Interviewer: What chemical problem does this site pose?

Designer: The target, a phycobilisome protein from Chamaesiphon, presents a mostly helical surface where greasy side chains lie among acidic and other polar ones. Our nanobody has to cover the former without leaving the latter short of water or partners. Every structure and outcome here is a computed prediction, and none comes from an assay.

Interviewer: The target sequence is: MPHKNQRPLLRATQNQASGDRRSTNYNMSLSTLPVPHNIKFDEAIELTQAFLAQLKKQELTPDGVRDFVSELVKTANGARGFFVTYLTSPDPICDEPQPEIIDALRTHPEVTADLLVKNIAMSTAQQLYHQRRNDSDMVTSSATVAARTTKIIQQINLPQIWNICRELIVSIETGTGSYTDFLTRWGYDEEQKTAIAQAVSQLNV

The starting nanobody is: QLQLVESGGGLVQAGGSMRLSCAASRNLVYMKVGWHRQAPGKQRELVAKIFNDKITYADSVKGRFTISRDNTKNTVYLQMNSLKVEDTAVYYCAAYYPLEGPEYWGQGTQVTVSS

Structure prediction before any mutation:
């Protein structure tokens, strides 16, 4: 059930040299992926696709990687678009996150910690969904998402993640609490909820 | 939102060929994309899909149909050769991300194979 915030704003950033009052063209050539203010989910997908293409071609500096990802994950829509694109990418460069990506994800932990745990839950539930339908390539894709998300969780080292995991488990067990709306929106059945609770409890245990 | 628009359908004689196109409003890289069809009175069925490097065909079309895509044009194709009357259906293009996001469908294009 995606919904949008219909405010696509494009920002261009230019540095001006003090004293001589000139812009440097090298900054623009090294980081040319501007992130609109109030980005929509679909726009975030497109920008992340462009980012991964540049990353694969080694066209980004470490600071360019860090700046793009941190700006993108400022909002829920930007972070959702980043994760769905990054975690499902067929490119093996996404199997091991670069330190600059981890650094950037740490800059907005209220958004990124929540989505990392939800991505474990969603990928676990999707594995069961696709197993029931004998869709083995989608089972493999969902398992890859879970593995990639686990690596990010292990490297990002955010204490908020463990609190979120506990709250999600409480919502599964009691039918109340902070994650009840998430679980209801996605319509997980009892087998899926059990698998989610198990997967989430195994993060760092 | 992603929009998908099918084209290329119409009337064709049995044994003939036809190519369907699915134009996307944006880049389909890293998405699962495919063609489905629904004949009158039947359930919609998968015809062909591409995900990553894997292409899958329904048994009824293997060797006759070929799915492909052109990422520079944001377009997915279905080349249909050796058409049979039983290939008559509305053909739908579909795309989605496996983890999150809605499943996107086109409006469909009619293919009618006459004997």

Each chain is numbered sequentially, and the parent means the best design so far. Hypothetically, would M31A/E100R make binding worse or better?

Designer: Better, by prediction, so it becomes the parent. In binder CDR3, Glu100 forms a salt bridge with target Arg80. Arg100 still touches target Phe41 but puts two positive charges together, which hardly explains a gain. Binder position 31 has no steady contact either way, though nearby Asn27 gains a hydrogen bond to target Glu46.

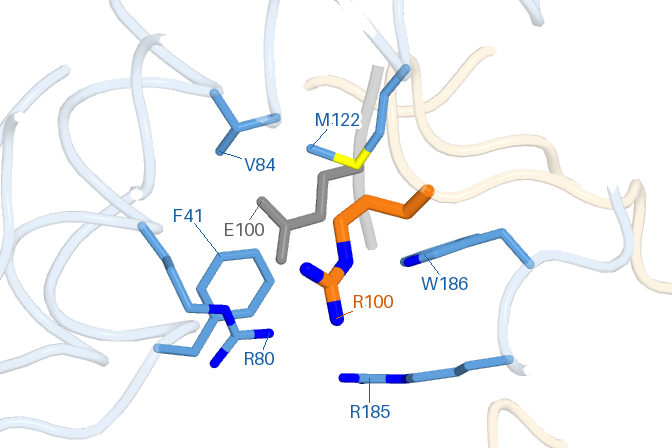
E100R near target Phe41 and Arg80, with the old side chain gray, the new one orange and target residues blue. Dashes in these pictures mark polar contacts in a single prediction; only those that persist from model to model count as bonds in the text.

Interviewer: Assuming V29Y were built, would it beat the parent?

Designer: Probably not; they are predicted to be even, so the parent stays. In CDR1, valine grazes target Gln49 and tyrosine rests against it. Binder Asn27 loses its bond to target Glu46, perhaps offsetting the added packing.

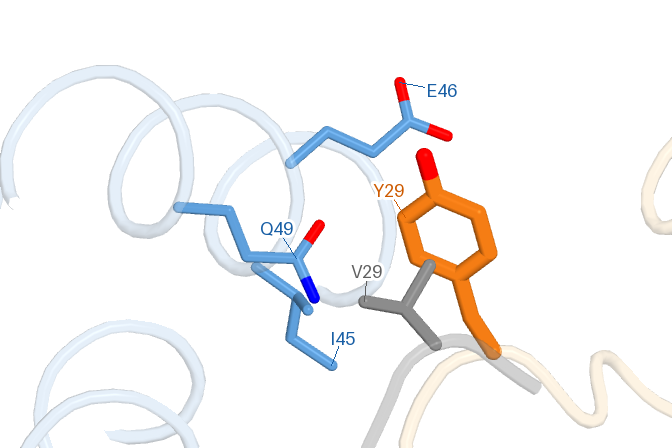
V29Y beside target Ile45, Glu46 and Gln49.

Interviewer: Where does N27D/F51I land?

Designer: Far below the parent in predicted binding, with no reliable pose. The parent's Asn27 bonds to target Asp42 and Glu46, acids that could repel an aspartate. Its Phe51, in CDR2, lies against target Met138 and Ser141, where isoleucine may fit poorly. Either swap could be responsible.

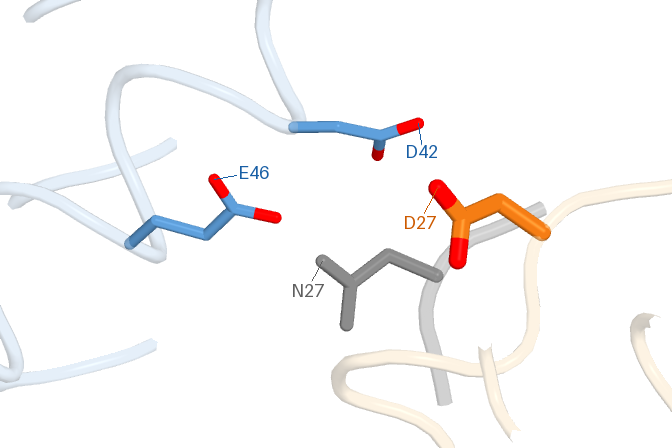
N27D beside target Asp42 and Glu46.

Interviewer: Tell me what V29H/N52T does to affinity.

Designer: It sharply lowers predicted affinity. The parent's Val29 only brushes target Gln49, while its Asn52 meets Pro90 in a target loop. The variant has no dependable pose, so its contacts cannot supply a cause.

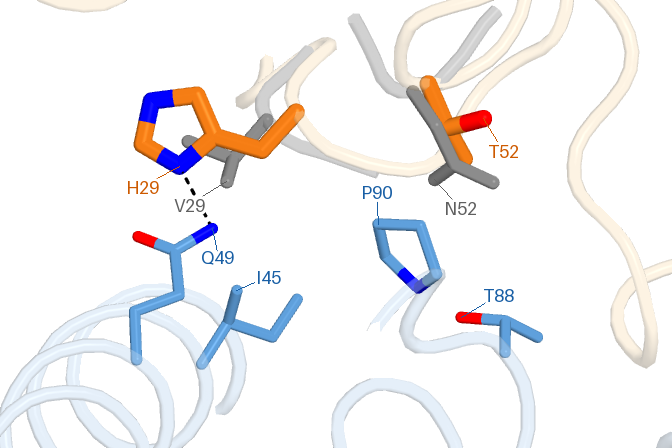
V29H/N52T with target Gln49, Thr88 and Pro90.

Interviewer: Would V29S/E103D make binding worse or better?

Designer: Better, as modelled, and both swaps carry forward. Binder Ser29 turns a glancing contact with target Gln49 into a hydrogen bond. In CDR3, the shorter Asp103 trades a salt bridge with target Arg133 for hydrogen bonds to target Tyr129. Either new pairing might help.

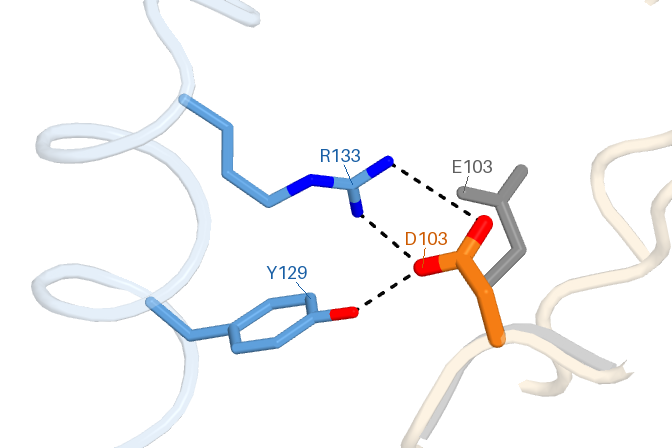
E103D beside target Tyr129 and Arg133.

Interviewer: If F51I/P102M were built, would it beat the parent?

Designer: Probably not; it is expected to fall far short, and no convincing pose emerges. Binder Pro102 only skims target Tyr129, but its ring may brace CDR3. F51I again removes the ring lying on target Met138, making it a suspect, though it never appears alone.

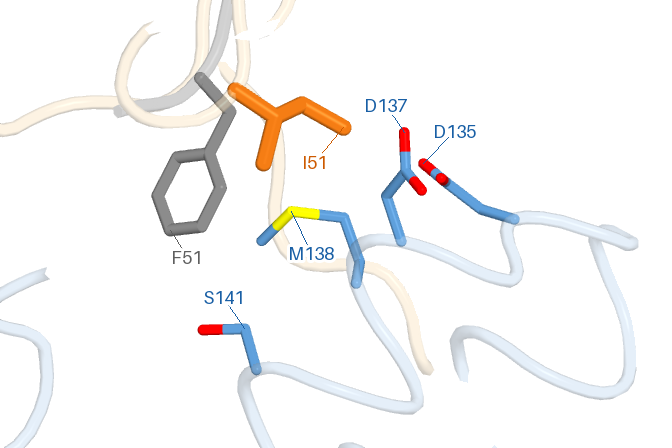
F51I laid onto the parent's pose, near target Met138 and Ser141.

Interviewer: Where does Y30E/N52V land relative to the parent?

Designer: Far below it, by prediction, without a trustworthy pose. Binder Tyr30 covers target Phe41, Ile45 and Val84, a greasy patch where burying glutamate would probably be costly. Valine also cannot replace the hydrogen bond from binder Asn52 to the backbone of target Thr88.

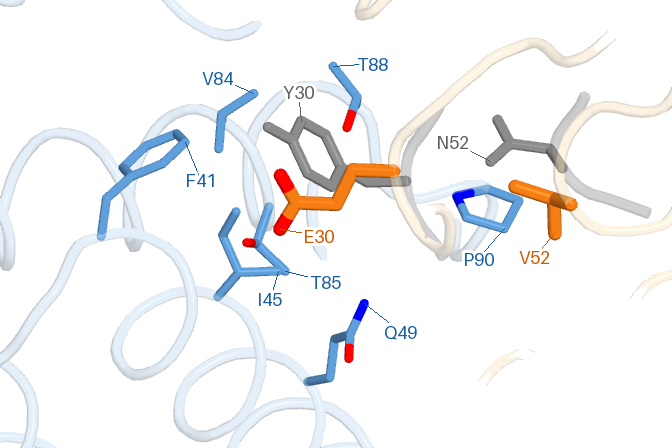
Y30E/N52V laid onto the parent's pose, near target Phe41, Val84 and Pro90.

Interviewer: What does Y96F/Y97F do to affinity?

Designer: It raises predicted affinity, giving a new parent. Both CDR3 rings lose their hydroxyls. Phe96 gives up hydrogen bonds to target Gln126 and His130 and sits against target Arg133 and Met138. The backbone of binder Phe97 now bonds to that same glutamine and histidine, suggesting the loop settles differently.

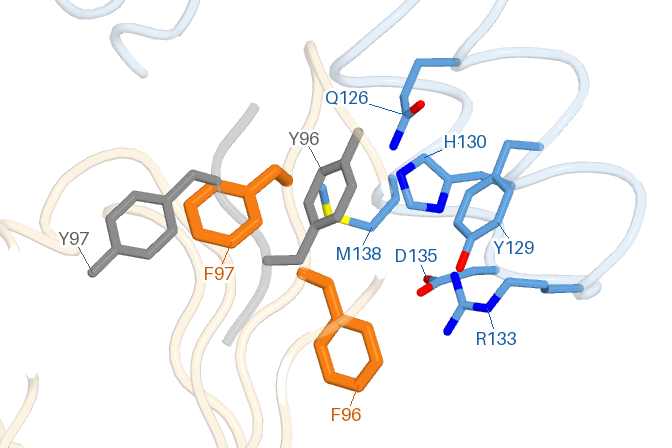
Y96F/Y97F with target Gln126, His130, Arg133 and Met138.

Interviewer: Hypothetically, is binding worse or better with K32R?

Designer: Better, in the prediction, and the swap is kept. This CDR1 arginine retains the salt bridge to target Asp135 and contact with Met138, but loses lysine's bridge to Asp137. The gain may come indirectly, as binder Tyr30, Leu99 and Arg100 pick up packing.

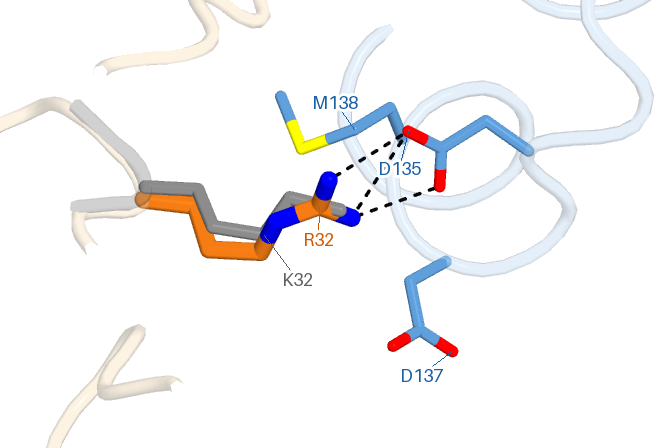
K32R beside target Asp135, Asp137 and Met138.

Interviewer: Assuming N52V/R100I were built, would it outdo the parent?

Designer: Probably not; its computed binding falls far short. Binder Val52 still touches target Pro90 but has no polar amide. Binder Ile100 meets target Phe41, abandoning arginine's contacts with target Met122 and Trp186. Either loss could matter.

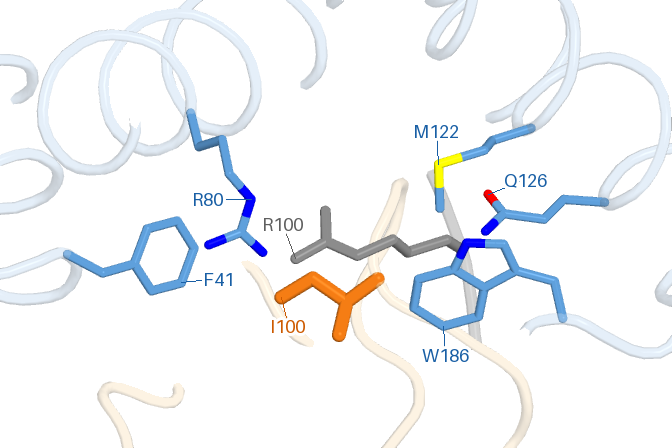
R100I among target Phe41, Met122 and Trp186.

Interviewer: Where does Y30T/F51L/P98A land?

Designer: On par in predicted binding, so the parent stays. Binder Thr30 keeps only Val84 of the target's greasy patch, and Leu51 moves from target Ser141 to Asp137. Binder Ala98 packs less than proline but preserves the backbone bond to target Ser142. A bridge from binder Arg32 to target Asp137 may compensate.

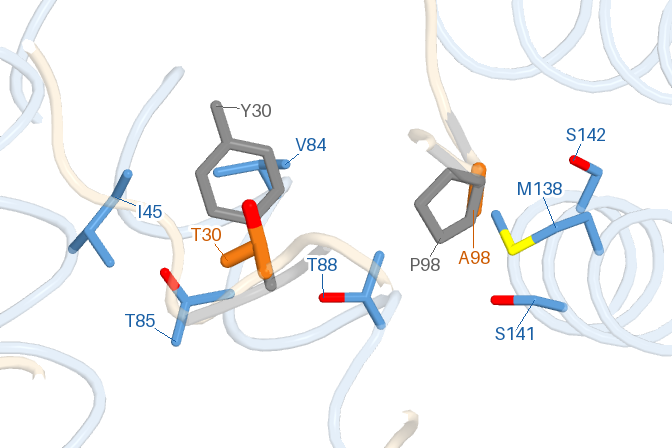
Y30T/P98A with target Val84, Ser141 and Ser142.

Interviewer: Tell me what N27R/Y30N does to affinity.

Designer: It lowers modelled affinity greatly. Binder Arg27 leaves target Asp42 for Glu46 and Gln49. Binder Asn30 leaves the greasy patch to bond with target Thr85 and Thr88. The new hydrogen bonds apparently cannot repay what CDR1 gives up.

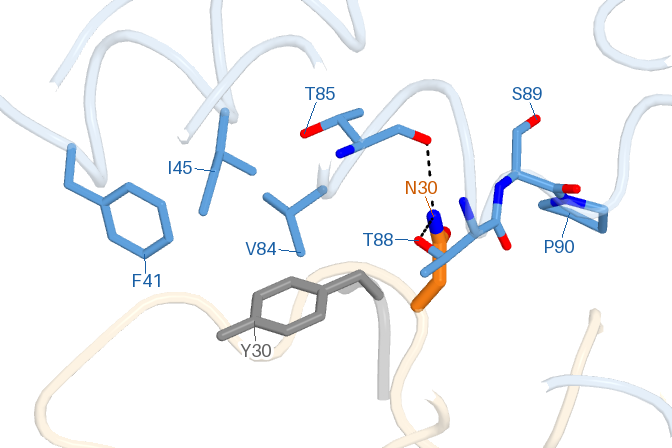
Y30N near target Phe41, Val84, Thr85 and Thr88.

Interviewer: Would N52I/F97N make binding worse or better?

Designer: Much worse, by prediction. Binder Ile52 still meets target Pro90, and Asn97 keeps the backbone bonds to target Gln126 and His130, so the local contacts do not explain it. Elsewhere, binder Tyr30 loses target Phe41, and binder Asp103 loses its backbone bond to target Tyr129.

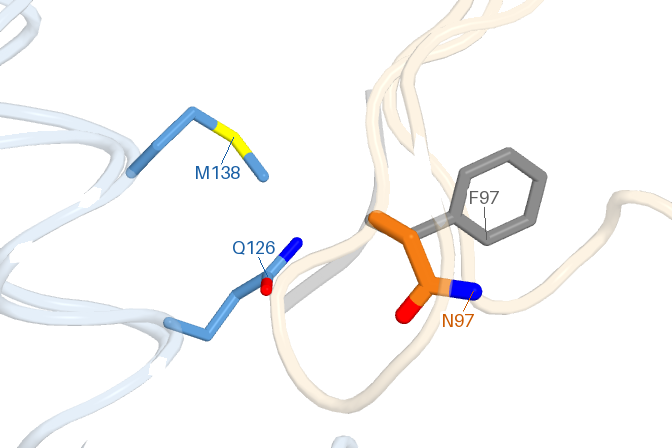
F97N with target Gln126 and Met138.

Interviewer: If F51L/F96A/P98A were built, would it beat the parent?

Designer: Most likely yes, the prediction says, and it becomes the parent. Binder Ala96 reaches target Met138 without a ring, Leu51 shifts to target Asp137, and Ala98 keeps its bond to target Ser142. Binder Leu99 gains target Ser123 and Val145, so smaller neighbours may let it seat more closely. The earlier variant with F51L/P98A differs at both 30 and 96, so F96A cannot take sole credit.

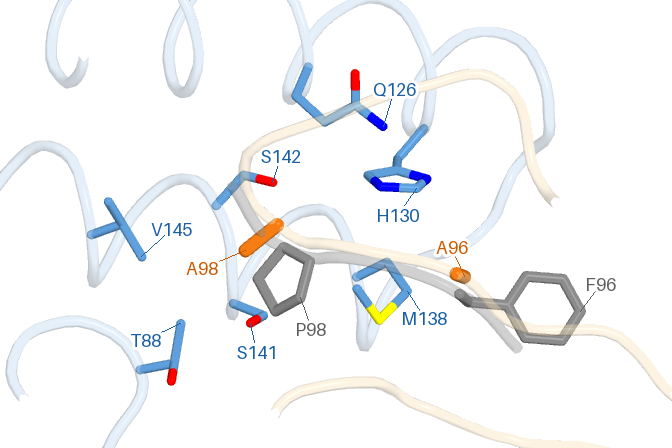
F96A/P98A with target Met138, Ser141, Ser142 and Val145.

Interviewer: Where does Y30T/R32Q land against this parent?

Designer: Level with it, as computed, and it is not kept. Binder Thr30 only grazes the greasy patch, and Gln32 replaces bridges to target Asp135 and Asp137 with a hydrogen bond to Asp135. Binder Lys49 now bridges to that aspartate, possibly cushioning the loss.

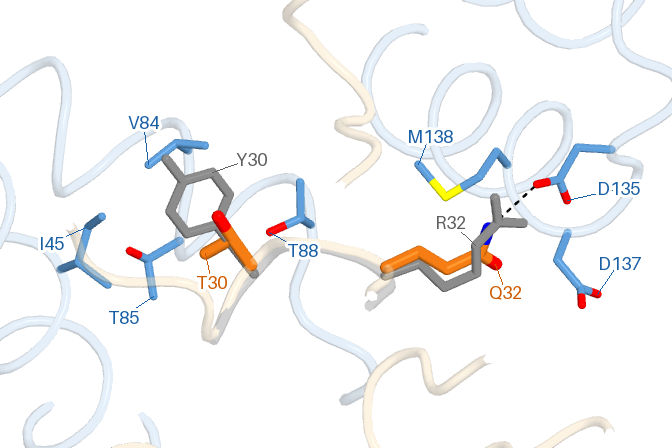
Y30T/R32Q with target Val84, Asp135 and Asp137.

Interviewer: What does S29N/R32S/F97I do to affinity?

Designer: It lowers expected affinity steeply. Binder Asn29 touches target Gln49 without serine's hydrogen bond, and Ser32 loses the bridges to the target aspartates. Binder Ile97 keeps its backbone bonds. The lost polar pairings are plausible causes, but the swaps cannot be separated.

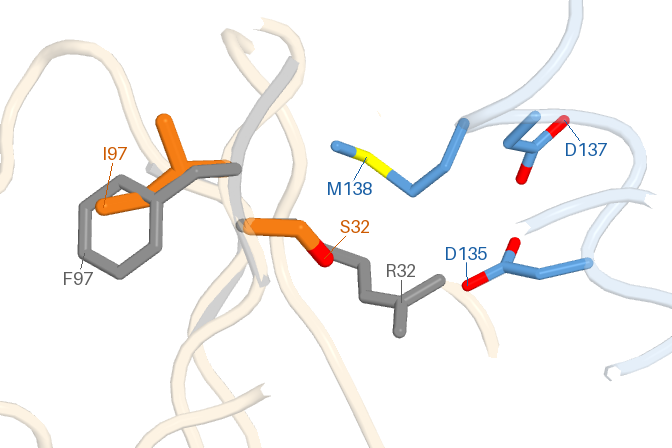
R32S/F97I near target Asp135, Asp137 and Met138.

Interviewer: Which design is best overall?

Designer: The one produced by F51L/F96A/P98A. Relative to the start it carries V29S/M31A/K32R/F51L/Y96A/Y97F/P98A/E100R/E103D, and it is predicted to bind far better, with a confidently modelled interface.

Its sequence is: QLQLVESGGGLVQAGGSMRLSCAASRNLSYARVGWHRQAPGKQRELVAKILNDKITYADSVKGRFTISRDNTKNTVYLQMNSLKVEDTAVYYCAAAFALRGPDYWGQGTQVTVSS

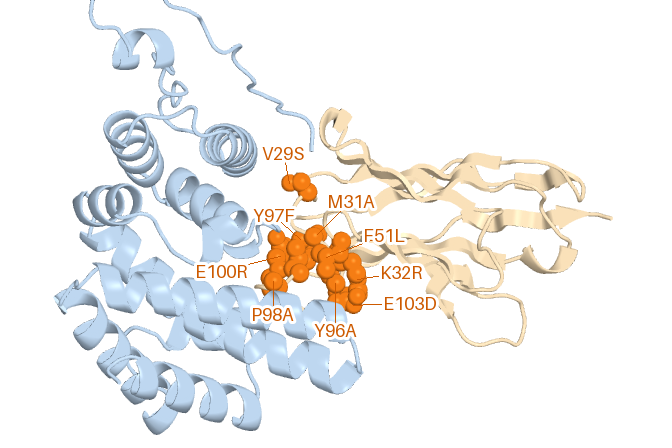
The final complex, with the target pale blue, the binder pale orange and side chains changed from the start as orange spheres.

Interviewer: So what does this target want from a binder?

Designer: The predictions favor a CDR3 whose backbone bonds to target Gln126, Tyr129, His130 and Ser142, with the hydrophobic Leu99 against target Met122 and Val145. Small side chains at binder 96 and 98 suit that arrangement, alongside Phe97, Arg100 and Asp103, though each arrives with other swaps.

In CDR1, they favor arginine over lysine at 32, facing the target's aspartates, the only gain traced to a single swap. They also favor small polar residues, Asn27 by target Asp42 and Ser29 by target Gln49. Binder Tyr30 covers the greasy patch, although variants with threonine there hold level, one of them also carrying Gln32. In CDR2, they favor leucine or phenylalanine at 51 and asparagine at 52.

They argue against replacing binder Asn27 or Asn52, and against isoleucine at 51 or glutamate or asparagine at 30. Every such variant has far weaker predicted binding, though always with another swap that may share the blame.